# Interface mutations in a nanobody directed at a TusA family sulfurtransferase

The starting design is a 124-residue nanobody (VHH) modelled against a largely helical surface of a TusA family sulfurtransferase from Alphaproteobacteria.

Target sequence: METLDVRGLKCPLPVLKANKALRGMAPGAELLVLATDPAAEKDFPAFAEETGHGLVSLAKEDEVLRVVLRRREG

Starting nanobody: QVQLQESGGGLVQPGSSLRLSCAASGFDISKFIAHWVRQAPGKGPEWVSSISAKRGIINYATSVKGRFSISRDNPSKTLYLQMNSLRPEDSAVYYCAALGFGKEDGDYGVDFYRGQGTQVTVSS

Predicted structure:
Amino acid sequence: METLDVRGLKCPLPVLKANKALRGMAPGAELLVLATDPAAEKDFPAFAEETGHGLVSLAKEDEVLRVVLRRREG
Amino acid sequence: QVQLQESGGGLVQPGSSLRLSCAASGFDISKFIAHWVRQAPGKGPEWVSSISAKRGIINYATSVKGRFSISRDNPSKTLYLQMNSLRPEDSAVYYCAALGFGKEDGDYGVDFYRGQGTQVTVSS
Repeated sequence: METLDVRGLKCPLPVLKANKALRGMAPGAELLVLATDPAAEKDFPAFAEETGHGLVSLAKEDEVLRVVLRRREG
Repeated sequence: QVQLQESGGGLVQPGSSLRLSCAASGFDISKFIAHWVRQAPGKGPEWVSSISAKRGIINYATSVKGRFSISRDNPSKTLYLQMNSLRPEDSAVYYCAALGFGKEDGDYGVDFYRGQGTQVTVSS
């Protein structure tokens, strides 16, 4: 599983970088995103919904948001 | 022409209220995640609040929760921030911003718009 570390980055950068990473991945592959921007907790579910990428999990531990996204088919 | 225009800032005393407005033109802000972000002199941007596009889900930074209220009026394409019990540490330029995800050339892109900002100064 590929990991994208965007801790310390602020909106819109976490979603921009996740989008770029997912574009380079095979359909069905999973990306782990690490983020600290409070906005990311809402930005990533909205991103997945609008693009069709899967939101596999979303959890927060020690003020770090861990998002697992699945590259959409197509 | 895509624009976000903030208004409603000013110089007020601690404990006062202000209502900020953000008028969107050239796009449908109700289809975007809308944010308020503020920046004080010599500091980086600080996220204040957001309202999600589809379900209207609202979140606040802990520093403003219980004092600030975000809302959106879809017919007028306007985002609001009601700020109550203002404190000197709330002094900043306040920006509205919109984050959306649309297709570009058969793939998804990220659209991000931010206004010019409105100054809020809380001083005794």

Residues are numbered sequentially along each chain, not by an antibody scheme. In CDR3, Phe101 lies against Val15, Phe47, Glu50 and Thr51 of the target, while Leu99, Val110 and Phe112 cover target Asp43, Leu16 and Pro12, respectively. Binder Asp107 forms a salt bridge with target Arg23, and its neighbour Tyr108 reaches target Asn19, Thr51 and Arg72. In CDR1, His35 hydrogen-bonds to target Asp43 and Ile33 meets target Ala46. Lys54 and Asn59 of CDR2 rest on target Glu49 and Lys42, and framework Trp47 on target Pro38 and Ala39.

All structures and effects are computed, not measured, with each candidate judged by how its predicted interface scores against that of the incumbent, the best design so far.

## H35D

H35D is predicted to be deleterious, and the starting design remains the incumbent. Binder His35 lies against target Cys11 and hydrogen-bonds to Asp43, whereas the mutant cannot be placed reliably. Repulsion between the new carboxylate and target Asp43 is a likely cause.

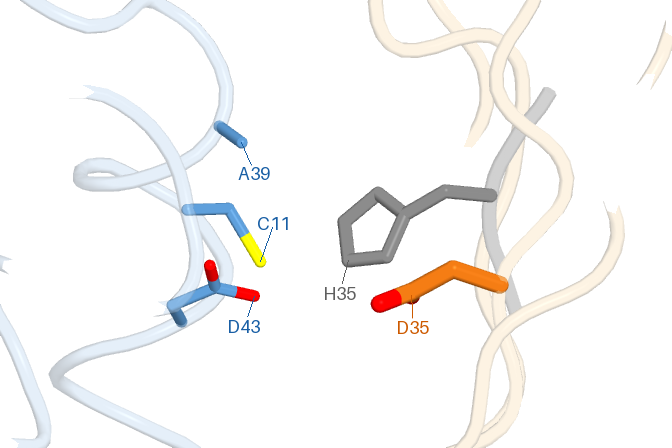
H35D beside target Cys11, Ala39 and Asp43, with the old side chain in gray, the new one in orange and target residues in blue. Here and below, any dashes link polar atoms that lie close in one sampled model; the text follows the consensus of the predictions, so the two can differ.

## F101P

F101P brings a large predicted loss. The CDR3 phenylalanine spans target Val15, Phe47, Glu50 and Thr51, and with proline the binding mode becomes uncertain. Proline probably cannot cover this partly hydrophobic patch, and may also distort the loop.

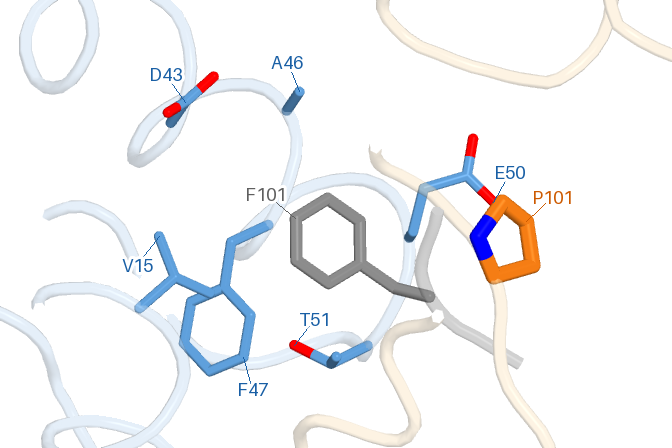
F101P laid onto the incumbent's pose, with target Val15, Asp43, Ala46, Phe47, Glu50 and Thr51.

## G106D

Computed binding falls sharply with G106D. Gly106 of CDR3 only grazes target Arg72, yet the mutant has no dependable pose. So slight a contact does not explain the loss, though the loop may need the backbone freedom of glycine.

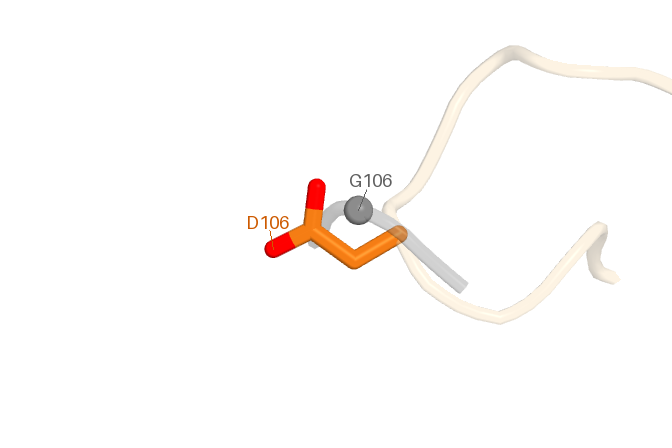
G106D laid onto the incumbent's pose, with no target residue near enough to draw.

## I57V

I57V is predicted to be neutral and is not retained. Neither side chain at this CDR2 position keeps a consistent contact with the target, so removing a methyl group presumably costs little.

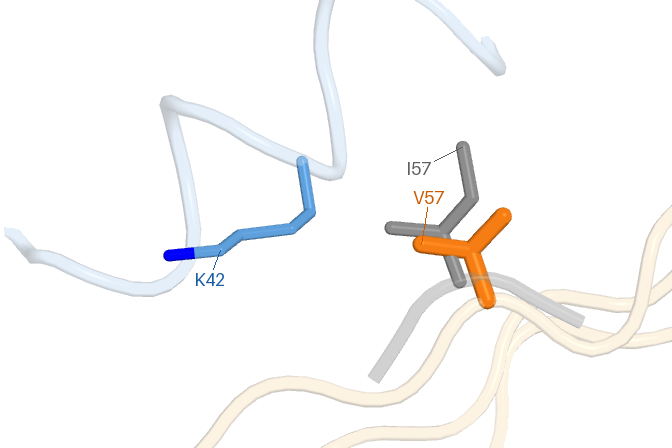
I57V shown with target Lys42.

## S52T

The S52T candidate is superior by the score and becomes the incumbent. Ser52 in CDR2 has no persistent partner, whereas threonine brushes target Lys42. Its added methyl group may meet the aliphatic part of the lysine or steady the loop, although the contact is marginal.

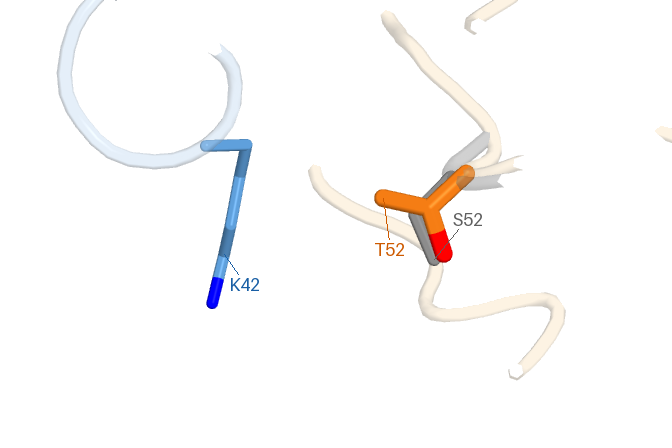
S52T shown with target Lys42.

## K54N

K54N produces a predicted loss. In the incumbent, binder Lys54 lies along target Glu50 and forms a salt bridge with it. Asparagine still hydrogen-bonds to that glutamate, partly through its backbone, which suggests that neutral hydrogen bonds do not replace a positive charge at this acidic patch.

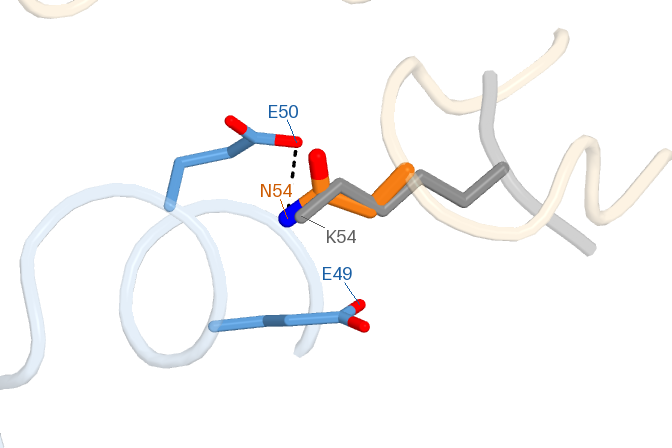
K54N beside target Glu49 and Glu50.

## G106D in the S52T background

Applied to the S52T incumbent, G106D is inferior by the score. Here the backbone of binder Gly106 hydrogen-bonds to target Arg72. Aspartate holds no stable contact, and binder Tyr108 also loses its packing against that arginine. An acid might seem suited to this basic region, but both G106D candidates are consistent with loop shape mattering more than charge.

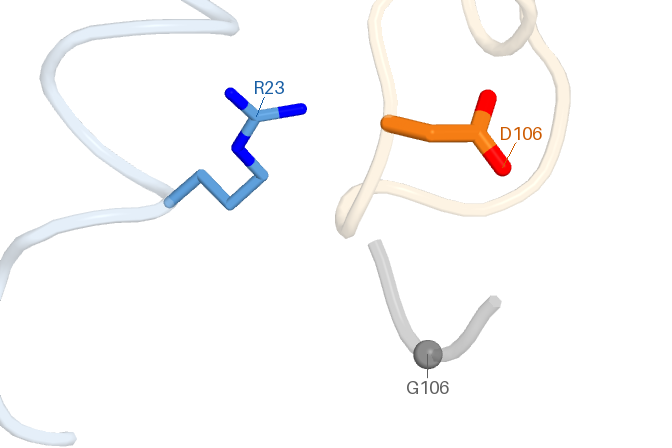
G106D with target Arg23, the incumbent laid onto the candidate's pose.

## F112V

F112V is predicted to be strongly deleterious. The ring of binder Phe112 covers Cys11 and Pro12 in a target loop, and the valine candidate has no well-defined placement. Aromatic rings stack well against proline, and a short, branched side chain probably cannot supply that surface.

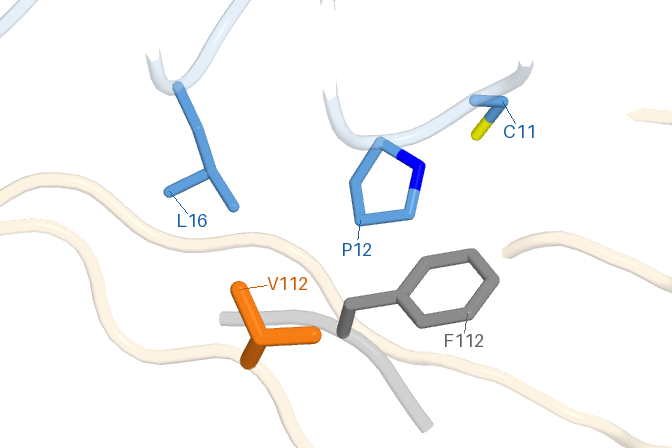
F112V beside target Cys11, Pro12 and Leu16.

## H35R

Computed binding is essentially unchanged by H35R, so histidine stays. Arginine exchanges the hydrogen bond to target Asp43 for a salt bridge and leans on target Cys11. Taken with H35D, this suggests that the position needs a hydrogen-bond donor for the aspartate, with no evident advantage from a full positive charge.

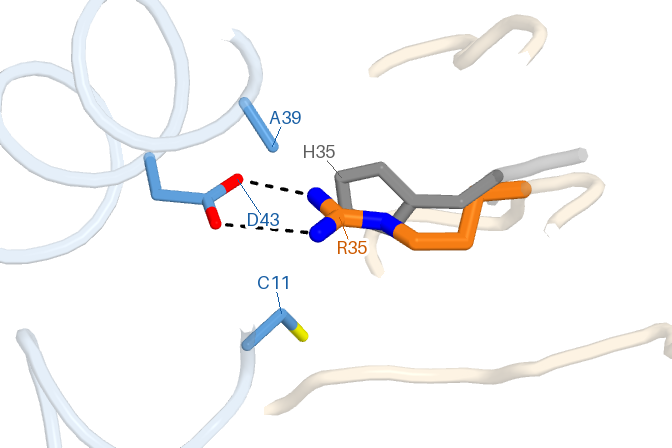
H35R beside target Cys11, Ala39 and Asp43.

## G102R

G102R gives a large predicted gain and joins S52T in the incumbent. Neither glycine nor arginine at this CDR3 position engages the target consistently. Elsewhere, however, binder Glu104 gains a salt bridge to target Arg23, and binder Ile57 settles against target Lys42. The benefit may therefore be indirect, through loop conformation or orientation, but the contacts do not establish a mechanism.

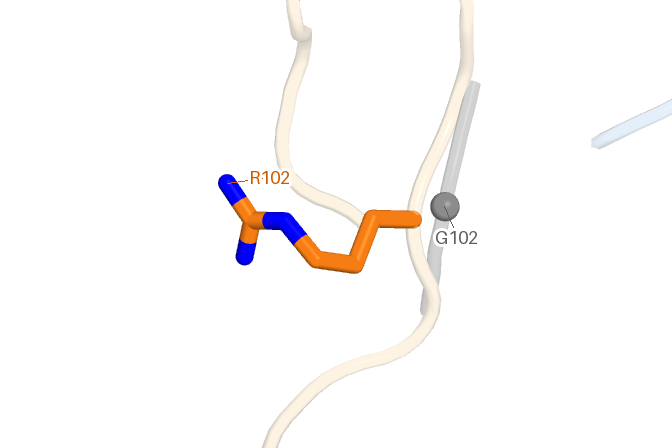
G102R, with no target residue near enough to draw.

## F101W, G106A, V110I and F112L

The candidate combining F101W, G106A, V110I and F112L is far inferior by the score. All these CDR3 positions engage the target in the incumbent: Phe101 at the patch around target Phe47, Gly106 at target Arg72, Val110 at target Leu16 and Asn19, and Phe112 at target Cys11 and Pro12. The mutant complex is too uncertain for its contacts to be read. Seemingly conservative mutations may together spoil a close fit, though none can be blamed individually.

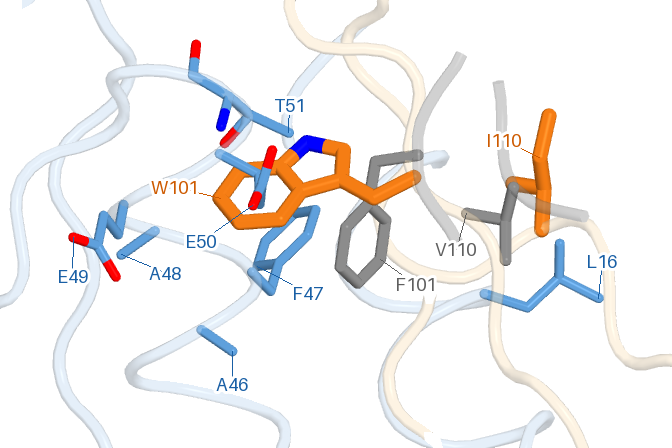
F101W and V110I laid onto the incumbent's pose, with target Leu16 and Ala46 through Thr51.

## A34L, I58T, G109S and D111L

Computed binding goes up with A34L, I58T, G109S and D111L, and all four pass into the incumbent. Binder positions 34, 58 and 111 make no lasting target contact before or after. Binder Ser109 keeps the glycine's light touch on target Asn19 and extends it to Arg23.

The surrounding interface also rearranges. Binder His35 shifts its packing from target Cys11 to Ala39, and binder Thr52 takes over from Ile57 against target Lys42. The salt bridge to target Glu49 passes from binder Arg55 to Lys54. The gain may reflect this reseating and cannot be assigned to any one mutation.

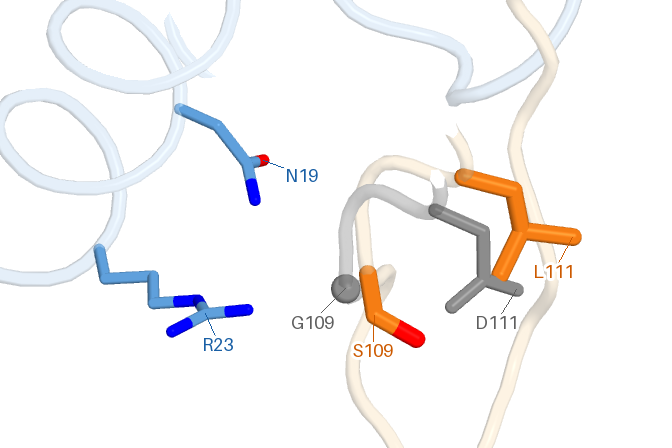
G109S and D111L shown with target Asn19 and Arg23.

## I57L

I57L scores about level with the incumbent and is not adopted. Both isomers only skim target Lys42. Binder Ser50 gains packing against that lysine while binder Val110 loses it against target Val15, changes that may offset each other.

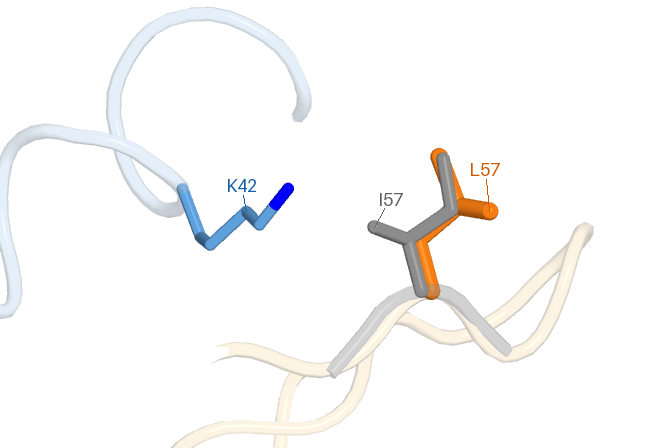
I57L shown with target Lys42.

## F112Y

The predicted effect of F112Y is neutral, leaving phenylalanine in place. Tyrosine covers target Cys11 and Pro12 just as phenylalanine does. Set beside F112V, this points to the aromatic ring as the useful feature, with the hydroxyl merely tolerated.

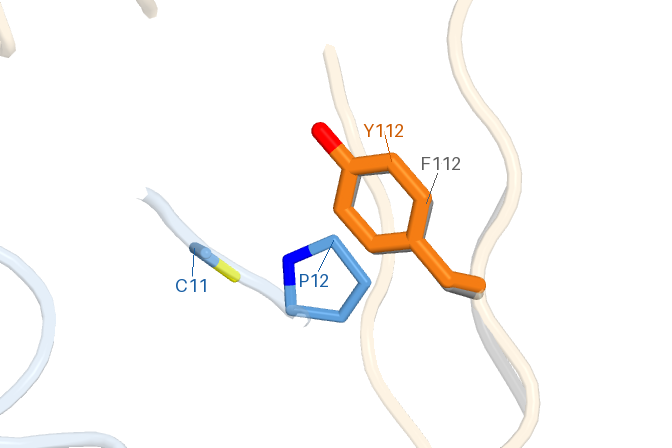
F112Y beside target Cys11 and Pro12.

## S109H

S109H yields no clear predicted gain or loss, and the incumbent stands. Like serine, histidine makes only glancing contact with target Asn19 and Arg23. Binder Asp107 loses its salt bridges to target Arg23 and Arg72, and binder Val110 parts from target Val15. The contacts leave unexplained why these losses cost so little.

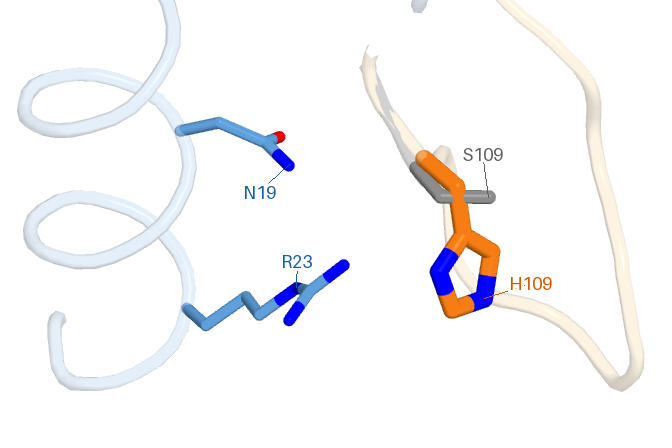
S109H beside target Asn19 and Arg23.

## I33R

With I33R, computed binding goes down steeply. Binder Ile33 rests against target Asp43 in the incumbent, whereas arginine forms a salt bridge with that residue and lies against target Lys42 and Ala46. Meanwhile, binder His35 and Thr52 lose their packing against target Ala39 and Lys42, and binder Lys54 loses its salt bridge to target Glu49. The long side chain appears to gain its ion pair by displacing its neighbours.

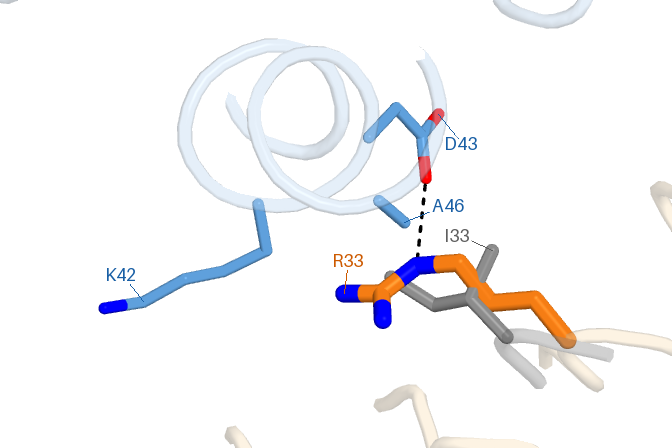
I33R beside target Lys42, Asp43 and Ala46.

## The design carrying A34L, S52T, I58T, G102R, G109S and D111L

The highest-ranked design in the series carries these six mutations. It is far superior to the starting design by the score, and its interface is predicted with confidence.

Final nanobody: QVQLQESGGGLVQPGSSLRLSCAASGFDISKFILHWVRQAPGKGPEWVSSITAKRGITNYATSVKGRFSISRDNPSKTLYLQMNSLRPEDSAVYYCAALGFRKEDGDYSVLFYRGQGTQVTVSS

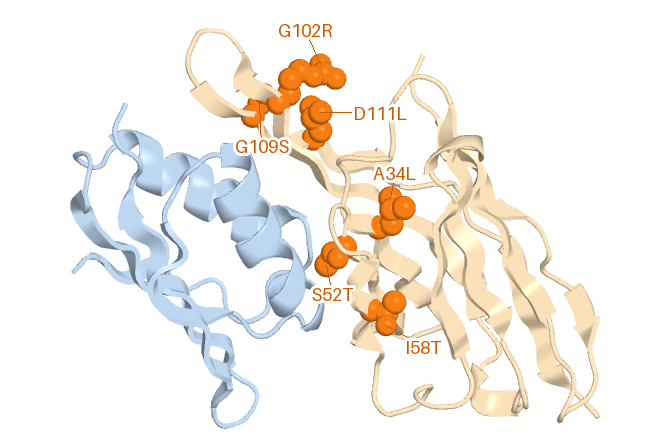
The whole final complex, with the target in pale blue, the binder in pale orange and the side chains that differ from the start as orange spheres.

## What the predictions favour at this target

The predictions favour a CDR3 that lays aromatic and aliphatic side chains over the target's nonpolar surface. Binder Phe101 covers target Val15 and Phe47, and either phenylalanine or tyrosine at position 112 suits target Cys11 and Pro12. Glycine is favoured over aspartate at binder position 106. Binder Trp47, Asn59, Leu99, Asp107, Tyr108 and Val110 also form part of the interface, although no candidate tests them individually.

Along the target helix bearing Lys42, Asp43, Glu49 and Glu50, the preferred binder has a compact hydrophobic residue at 33, a donor such as histidine or arginine at 35, threonine at 52 and a positive charge at 54. Arginine at 102 is strongly favoured despite having no regular target partner, and Leu34, Thr58, Ser109 and Leu111 are favoured as a group.

The predictions argue against an acid facing target Asp43, the loss of an aromatic ring at binder position 101 or 112, and the replacement of Lys54 by a short neutral residue. They also disfavour arginine at binder position 33, where a new salt bridge comes at the expense of the surrounding contacts.